Q: Which surface of the target does this nanobody cover? The target is PH0883, a SufBD family iron-sulfur cluster assembly protein from Pyrococcus horikoshii.

Target sequence: MLLNGEDGSMTIKINHVKEYEALVEIYKKEGLDTSLFGNRIAAIIISGDKIIGLNSVPGVKIRGEEVENGVKADIEIADNVKLPFPIHLCTGYLRSEGYQKVIFNIKIGKNSIVKFTSHCIFPYAKDFSHEALTSIKVGENSWVSYEDEHIHGEGVRMISKTEIELNKNARYTGKFSLTKHRAKELKLEMIANLGERSVLELESKVKAVKDDSVEVREVAYLKGAYSRANLKSTVIAFDEARANVVNEAYGFGDYAKGHVECHEIVKGNADVQTVPLLRVKNDKAELTHEASIGRINEAQLMQLMAKGLTDEEATELIIRGLLGEY

Starting nanobody: EVQLVESGGGLVQPGGSLTLSCAASGFTFSKYTLGWYRQAPGKKRELVAGIVQGGTTFYMDSVEGRFTISRDNAKNSVYLQMNSLRAEDTAVYYCAARIWFRSNVDYWGQGTLVTVSS

A: It covers a mostly helical stretch near the target's C-terminus, from I296 to E312, and a neighboring patch around D239, K267 and G268. The target's A299, M302 and M305 offer nonpolar surface, while E298, K307 and D311 supply charges. All structures and binding outcomes here are computed, not measured. Numbering runs sequentially along each chain and follows no antibody scheme.

Q: In the binder's CDR2, V52 rests against the target's E298 and M302. Is predicted binding impaired by V52H?

A: Yes, it is severely impaired in the prediction, so the starting design stays. The variant has no reliable placement on the target, leaving no new contacts to interpret. Histidine is larger and more polar than valine, and may not fit against this helix.

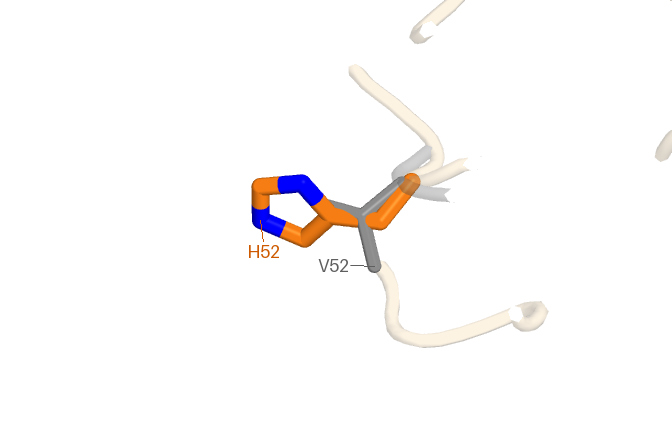
Close-up of V52H, with the old side chain gray and the new one orange; target residues, blue where shown, are absent from this view. Throughout, dashed lines are the polar contacts of just the one model drawn; only those that persist from model to model count as bonds in the text.

Q: R98 in CDR3 forms a salt bridge with the target's D311 and sits near its positively charged K267. Should I expect R98K to boost binding?

A: Yes, a boost is predicted, and this becomes the best design so far. K98 keeps the bridge to D311 without the close approach to K267. Backbone hydrogen bonds also appear between binder Q53 and target E298, and between binder F101 and target K267. The smaller lysine probably preserves the attraction while easing the repulsion.

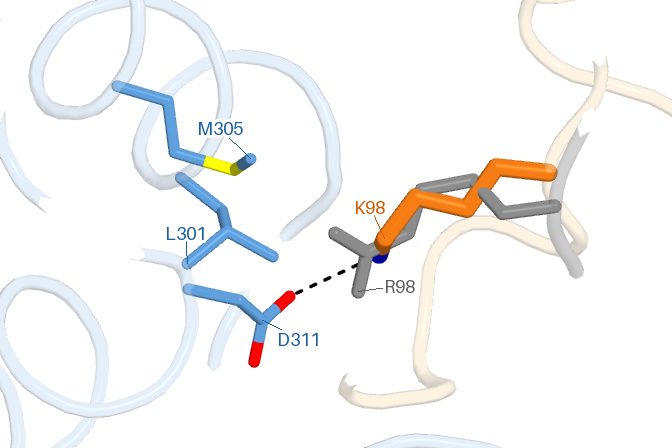
Close-up of R98K with target residues L301, M305 and D311.

Q: G50 in CDR2 only grazes the target's M302. In your view, does G50S make the modelled binder stick better?

A: No, it makes predicted binding much worse than that of the R98K design, and glycine stays. No convincing bound arrangement emerges. Glycine's faint contact doesn't explain this, though there may be no room for a side chain here.

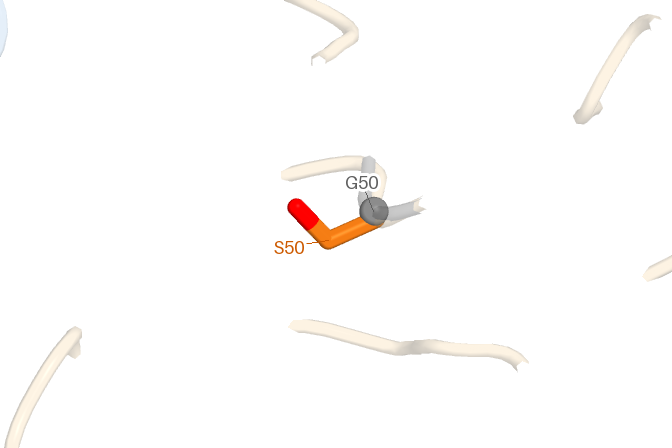
Close-up of G50S, with no target residue drawn.

Q: W100 in CDR3 lies against the target's K267, G268, I296, N297, E298 and L301. Is the target predicted to be bound less tightly after W100M?

A: Yes, far less tightly by the prediction, so tryptophan is kept. Where the variant would sit is uncertain. The broad, rigid indole ring spans the K267 patch and the start of the helix, and a slender, flexible methionine probably cannot do that job, despite being hydrophobic.

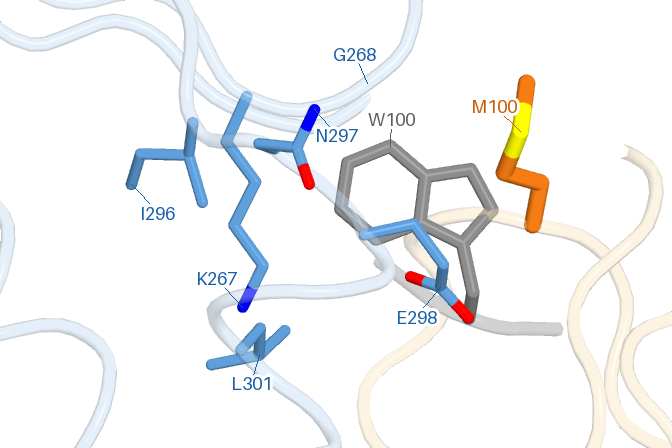
Close-up of W100M with target residues K267, G268, I296, N297, E298 and L301.

Q: R102 in CDR3 makes only glancing contact with the target's D311. If the binder carried R102D, would its computed binding get stronger?

A: No, it is computed to weaken sharply instead, and the mutation is dropped. There is no dependable structure of the complex to inspect. One possibility is that a negative charge is unwelcome near the target's acidic D239, E240 and D311.

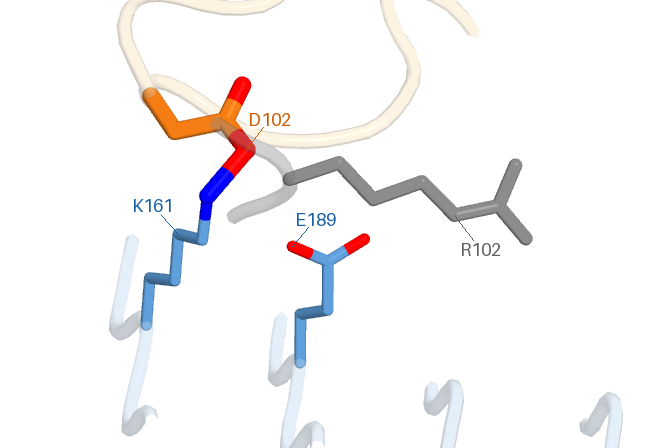
Close-up of R102D with target residues K161 and E189.

Q: T33 in CDR1 hydrogen-bonds to the target's E298 and touches M302, while F58 in CDR2 covers the target's A299, M302 and Q303. Do T33R and F58Y together impair modelled binding?

A: Yes, modelled binding suffers greatly, and neither is kept. The binder finds no well-defined position. A long arginine might disrupt threonine's close fit, or tyrosine's hydroxyl might crowd the helix, but the two effects cannot be separated.

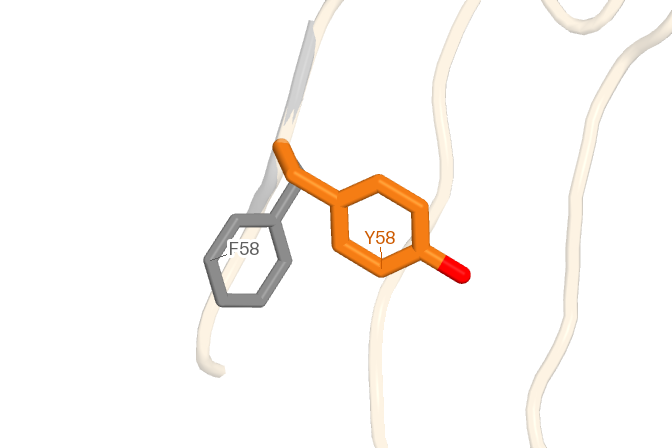
Close-up of F58Y, with no target residue drawn.

Q: Back at the binder's R102, with its light touch on target D311, should I expect R102T to boost binding?

A: No, expect a steep decline, so arginine stays. Again no placement is trustworthy. Since neutral threonine also fares badly, repulsion of aspartate cannot be the whole explanation at this position. Arginine's positive charge or long reach seems to matter in a way its sparse contact doesn't reveal.

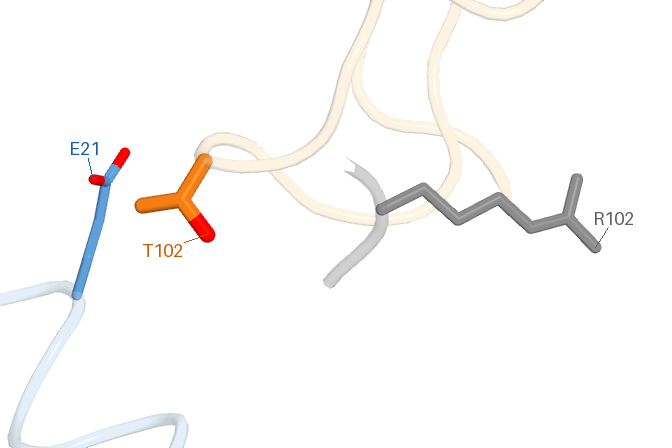
Close-up of R102T with target residue E21.

Q: In CDR2, V52 touches the target's E298 and M302, Q53 hydrogen-bonds to target E298, and F58 lies over target A299, M302 and Q303. Does combining V52T, Q53R and F58V make the binder stick better in the prediction?

A: Yes, it improves predicted binding slightly, and all three join R98K in the best design so far. T52 rests on the target's E298 and A299. R53 keeps the backbone hydrogen bond to E298, lies against that residue and forms a salt bridge with it. V58 meets the target's M302, Q303 and A306. Elsewhere, binder L47 reaches target A306, and binder T56 reaches target A299.

The added charge pair may help, and the smaller valine may let nearby residues settle against the helix, but no single mutation can be credited.

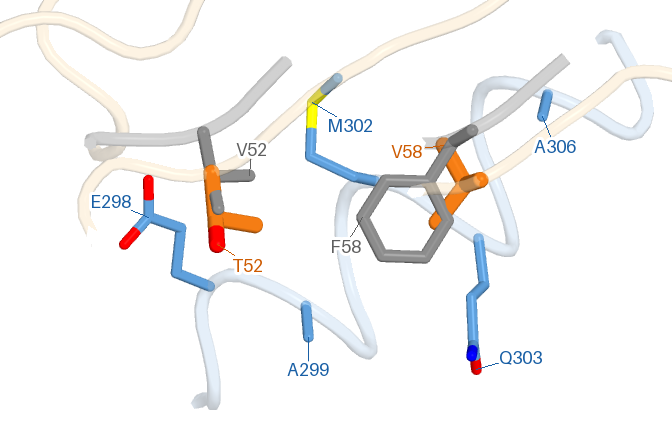
Close-up of F58V and V52T with target residues E298, A299, M302, Q303 and A306.

Q: The binder's K98 pairs with the target's D311. If the binder carried K98M, would its predicted binding get stronger?

A: No, it would be expected to weaken greatly, and lysine is retained. No clear binding mode comes out. Methionine is similar to lysine in size but cannot form a salt bridge, which suggests that the positive charge is what this position needs.

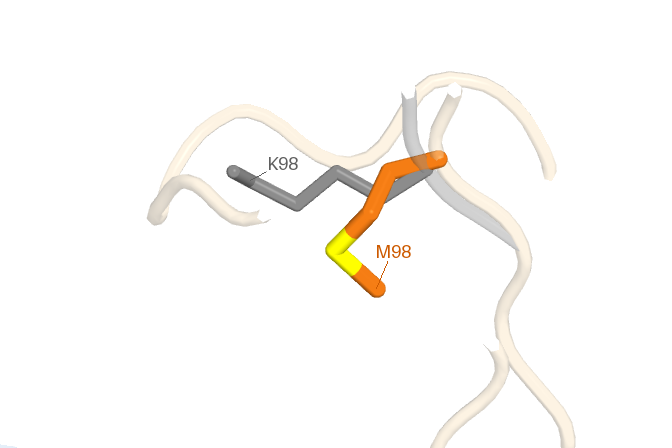
Close-up of K98M, with no target residue drawn.

Q: Binder T52 contacts target E298 and A299, binder W100 contacts target K267, I296, E298 and L301, and S103 in CDR3 contacts target E312. Will the modelled target be bound less tightly after T52W, W100L and S103Y?

A: Yes, much less tightly according to the prediction, so the set is discarded. The binder is placed differently, near the target's N-terminus. There W52 touches the target's I12, V17, Y20 and E21, hydrogen-bonding to E21. L100 meets target K28, and Y103 leans on target K18 and hydrogen-bonds to its backbone.

Extra bulk at 52 and loss of the ring at 100 could each spoil the original fit, in line with the earlier single mutations. Plausible contacts on another surface do not by themselves make a better design.

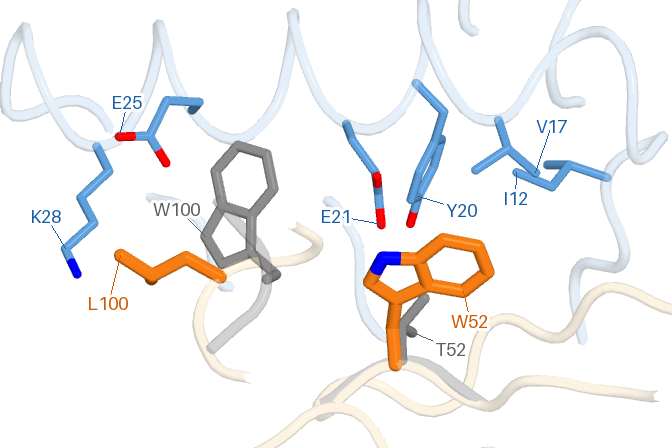
Close-up of W100L and T52W with target residues I12, V17, Y20, E21, E25 and K28.

Q: In CDR2, T52 sits against the target's E298 and A299, and Y59 just brushes the target's A306. Is computed binding impaired by T52Y with Y59V?

A: Yes, computed binding is heavily impaired, and neither mutation carries forward. The complex is too uncertain to assign contacts. Another large ring at 52 suggests crowding again, although the change at 59 may contribute.

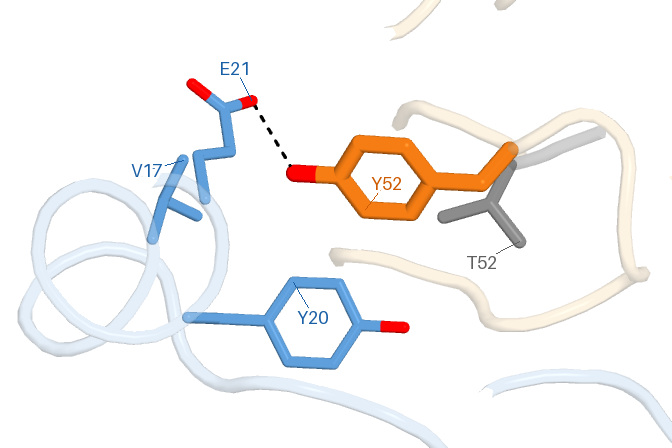
Close-up of T52Y with target residues V17, Y20 and E21.

Q: Binder R53 holds target E298 through a salt bridge and a backbone hydrogen bond, while binder R102 skims target D311. Should I expect R53Q with R102V to boost binding?

A: No, expect a large decline, and both arginines stay. The variant has no credible docked position. Glutamine at 53 is compatible with this site in earlier designs, whereas both single replacements of R102 fare badly. That makes R102V the likelier cause, though this pair doesn't isolate it.

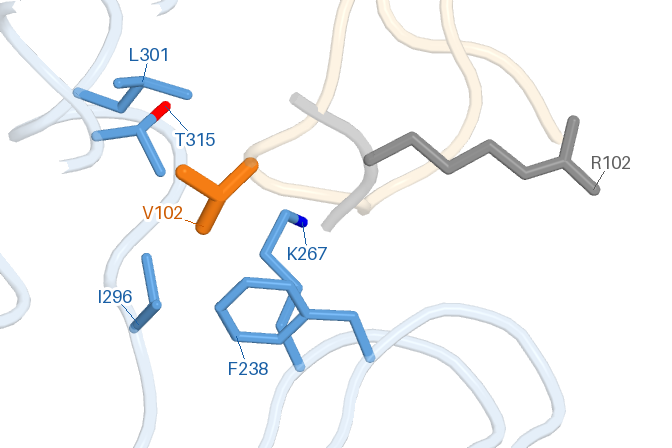
Close-up of R102V with target residues F238, K267, I296, L301 and T315.

Q: In CDR3, F101 lies on the target's D239, K267, G268 and N269, with a backbone hydrogen bond to K267. Binder S103 touches target E312, and binder V105 has no consistent contact. Do F101Y, S103P and V105W make the modelled binder stick better?

A: Yes, they improve predicted binding, giving a new best design so far. Y101 keeps the backbone hydrogen bond and the contacts with target D239, K267 and G268. It loses N269 but adds a hydrogen bond to target E240. P103 still touches E312, and W105 now lies against the target's M302 and M305.

Tyrosine's hydroxyl suits an acidic neighbor, proline may stiffen the loop, and tryptophan offers a broad face to methionines. Any of these could contribute, since they arrive together.

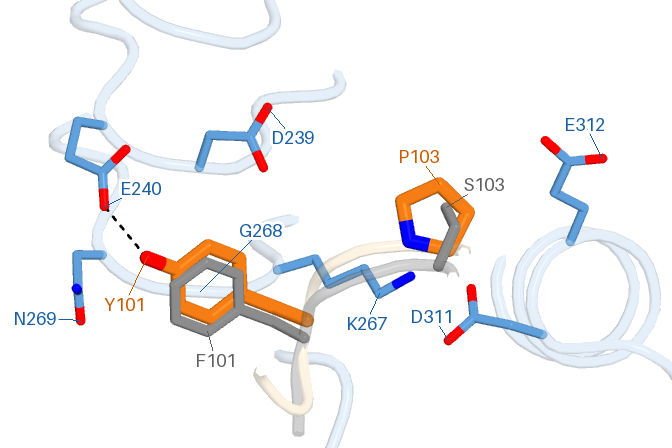
Close-up of F101Y and S103P with target residues D239, E240, K267, G268, N269, D311 and E312.

Q: The binder's P103 rests on the target's E312. Is the target expected to be bound less tightly after P103I?

A: No, about equally tightly in the prediction, so the proline version remains the best design so far. I103 gives up the E312 contact and only grazes target D311. Meanwhile binder Y101 picks up target N269, and binder R102 forms a salt bridge with target D239. These shifts may offset one another, and proline's rigidity does not appear essential.

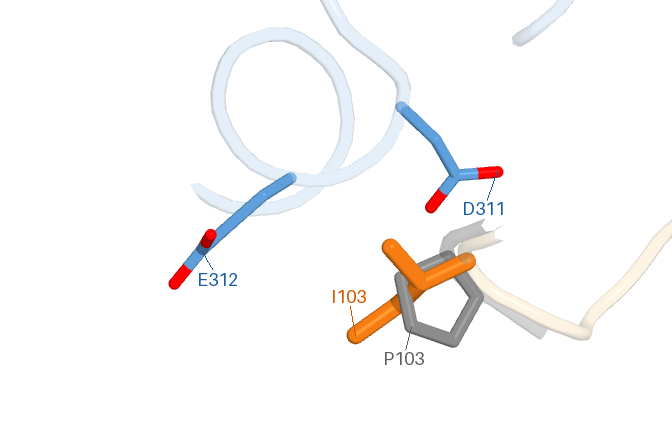
Close-up of P103I with target residues D311 and E312.

Q: Binder T52 meets target E298 and A299, binder V58 meets target M302, Q303 and A306, and binder P103 meets target E312. If the binder carried T52K, V58K and P103T, would its predicted binding get stronger?

A: No, it is predicted to become far weaker, and the mutations are left out. No bound arrangement can be assigned with confidence. Although the target's E298 is acidic, lysine may be too long for position 52, and at 58 it would put a charge against largely nonpolar surface. The individual effects are unresolved.

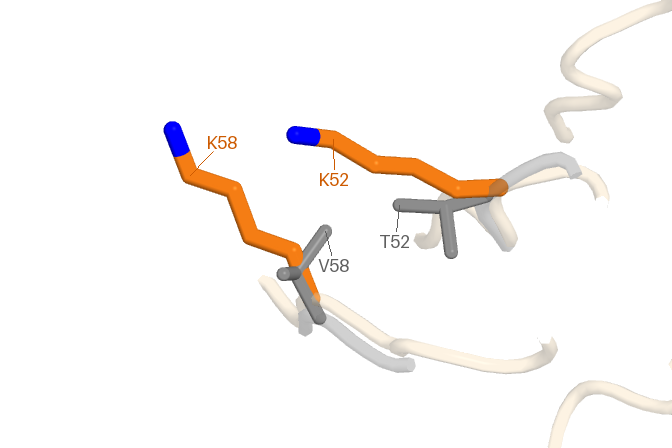
Close-up of V58K and T52K, with no target residue drawn.

Q: Which design ranks highest overall?

A: The one carrying V52T, Q53R, F58V, R98K, F101Y, S103P and V105W. It is predicted to bind far better than the start, with moderate confidence in the modelled interface.

Its sequence: EVQLVESGGGLVQPGGSLTLSCAASGFTFSKYTLGWYRQAPGKKRELVAGITRGGTTVYMDSVEGRFTISRDNAKNSVYLQMNSLRAEDTAVYYCAAKIWYRPNWDYWGQGTLVTVSS

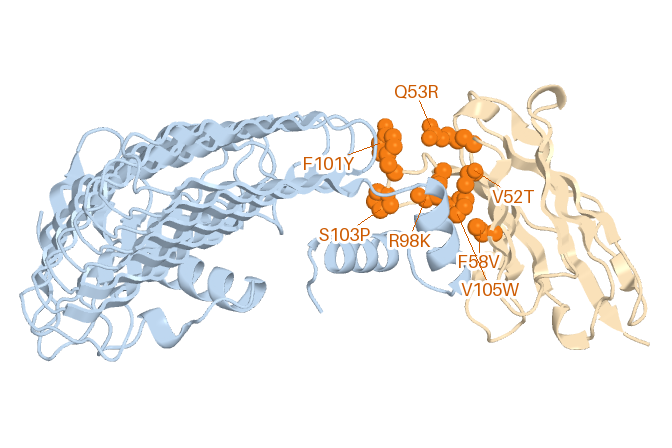
The whole final complex, with the target pale blue, the binder pale orange and the side chains that differ from the start shown as orange spheres.

Q: What does this target want from a binder?

A: Along the helix, the predictions favor compact binder side chains: threonine or valine at 52, and valine at 58, though phenylalanine also fits there. The binder's T33 and R53 supply hydrogen bonding and positive charge for target E298. Hydrophobic L47 and W105 on the binder cover the target's M302, M305 and A306 between them, and acidic framework residue D61 pairs with target K307.

In CDR3, they favor lysine at 98 facing target D311, tryptophan at 100 spanning the two patches, and an aromatic ring at 101, where tyrosine can reach target E240. They also favor arginine at 102, which forms a salt bridge with E240 in the final design. Position 103 is more forgiving, accepting proline or isoleucine about equally.

The predictions argue against bulky or long side chains at 52, even a small serine in place of G50, a smaller residue at 100, and loss of the positive charge at 98 or 102. As the binder's G50 and R102 suggest, a residue with little visible contact is not necessarily free to change.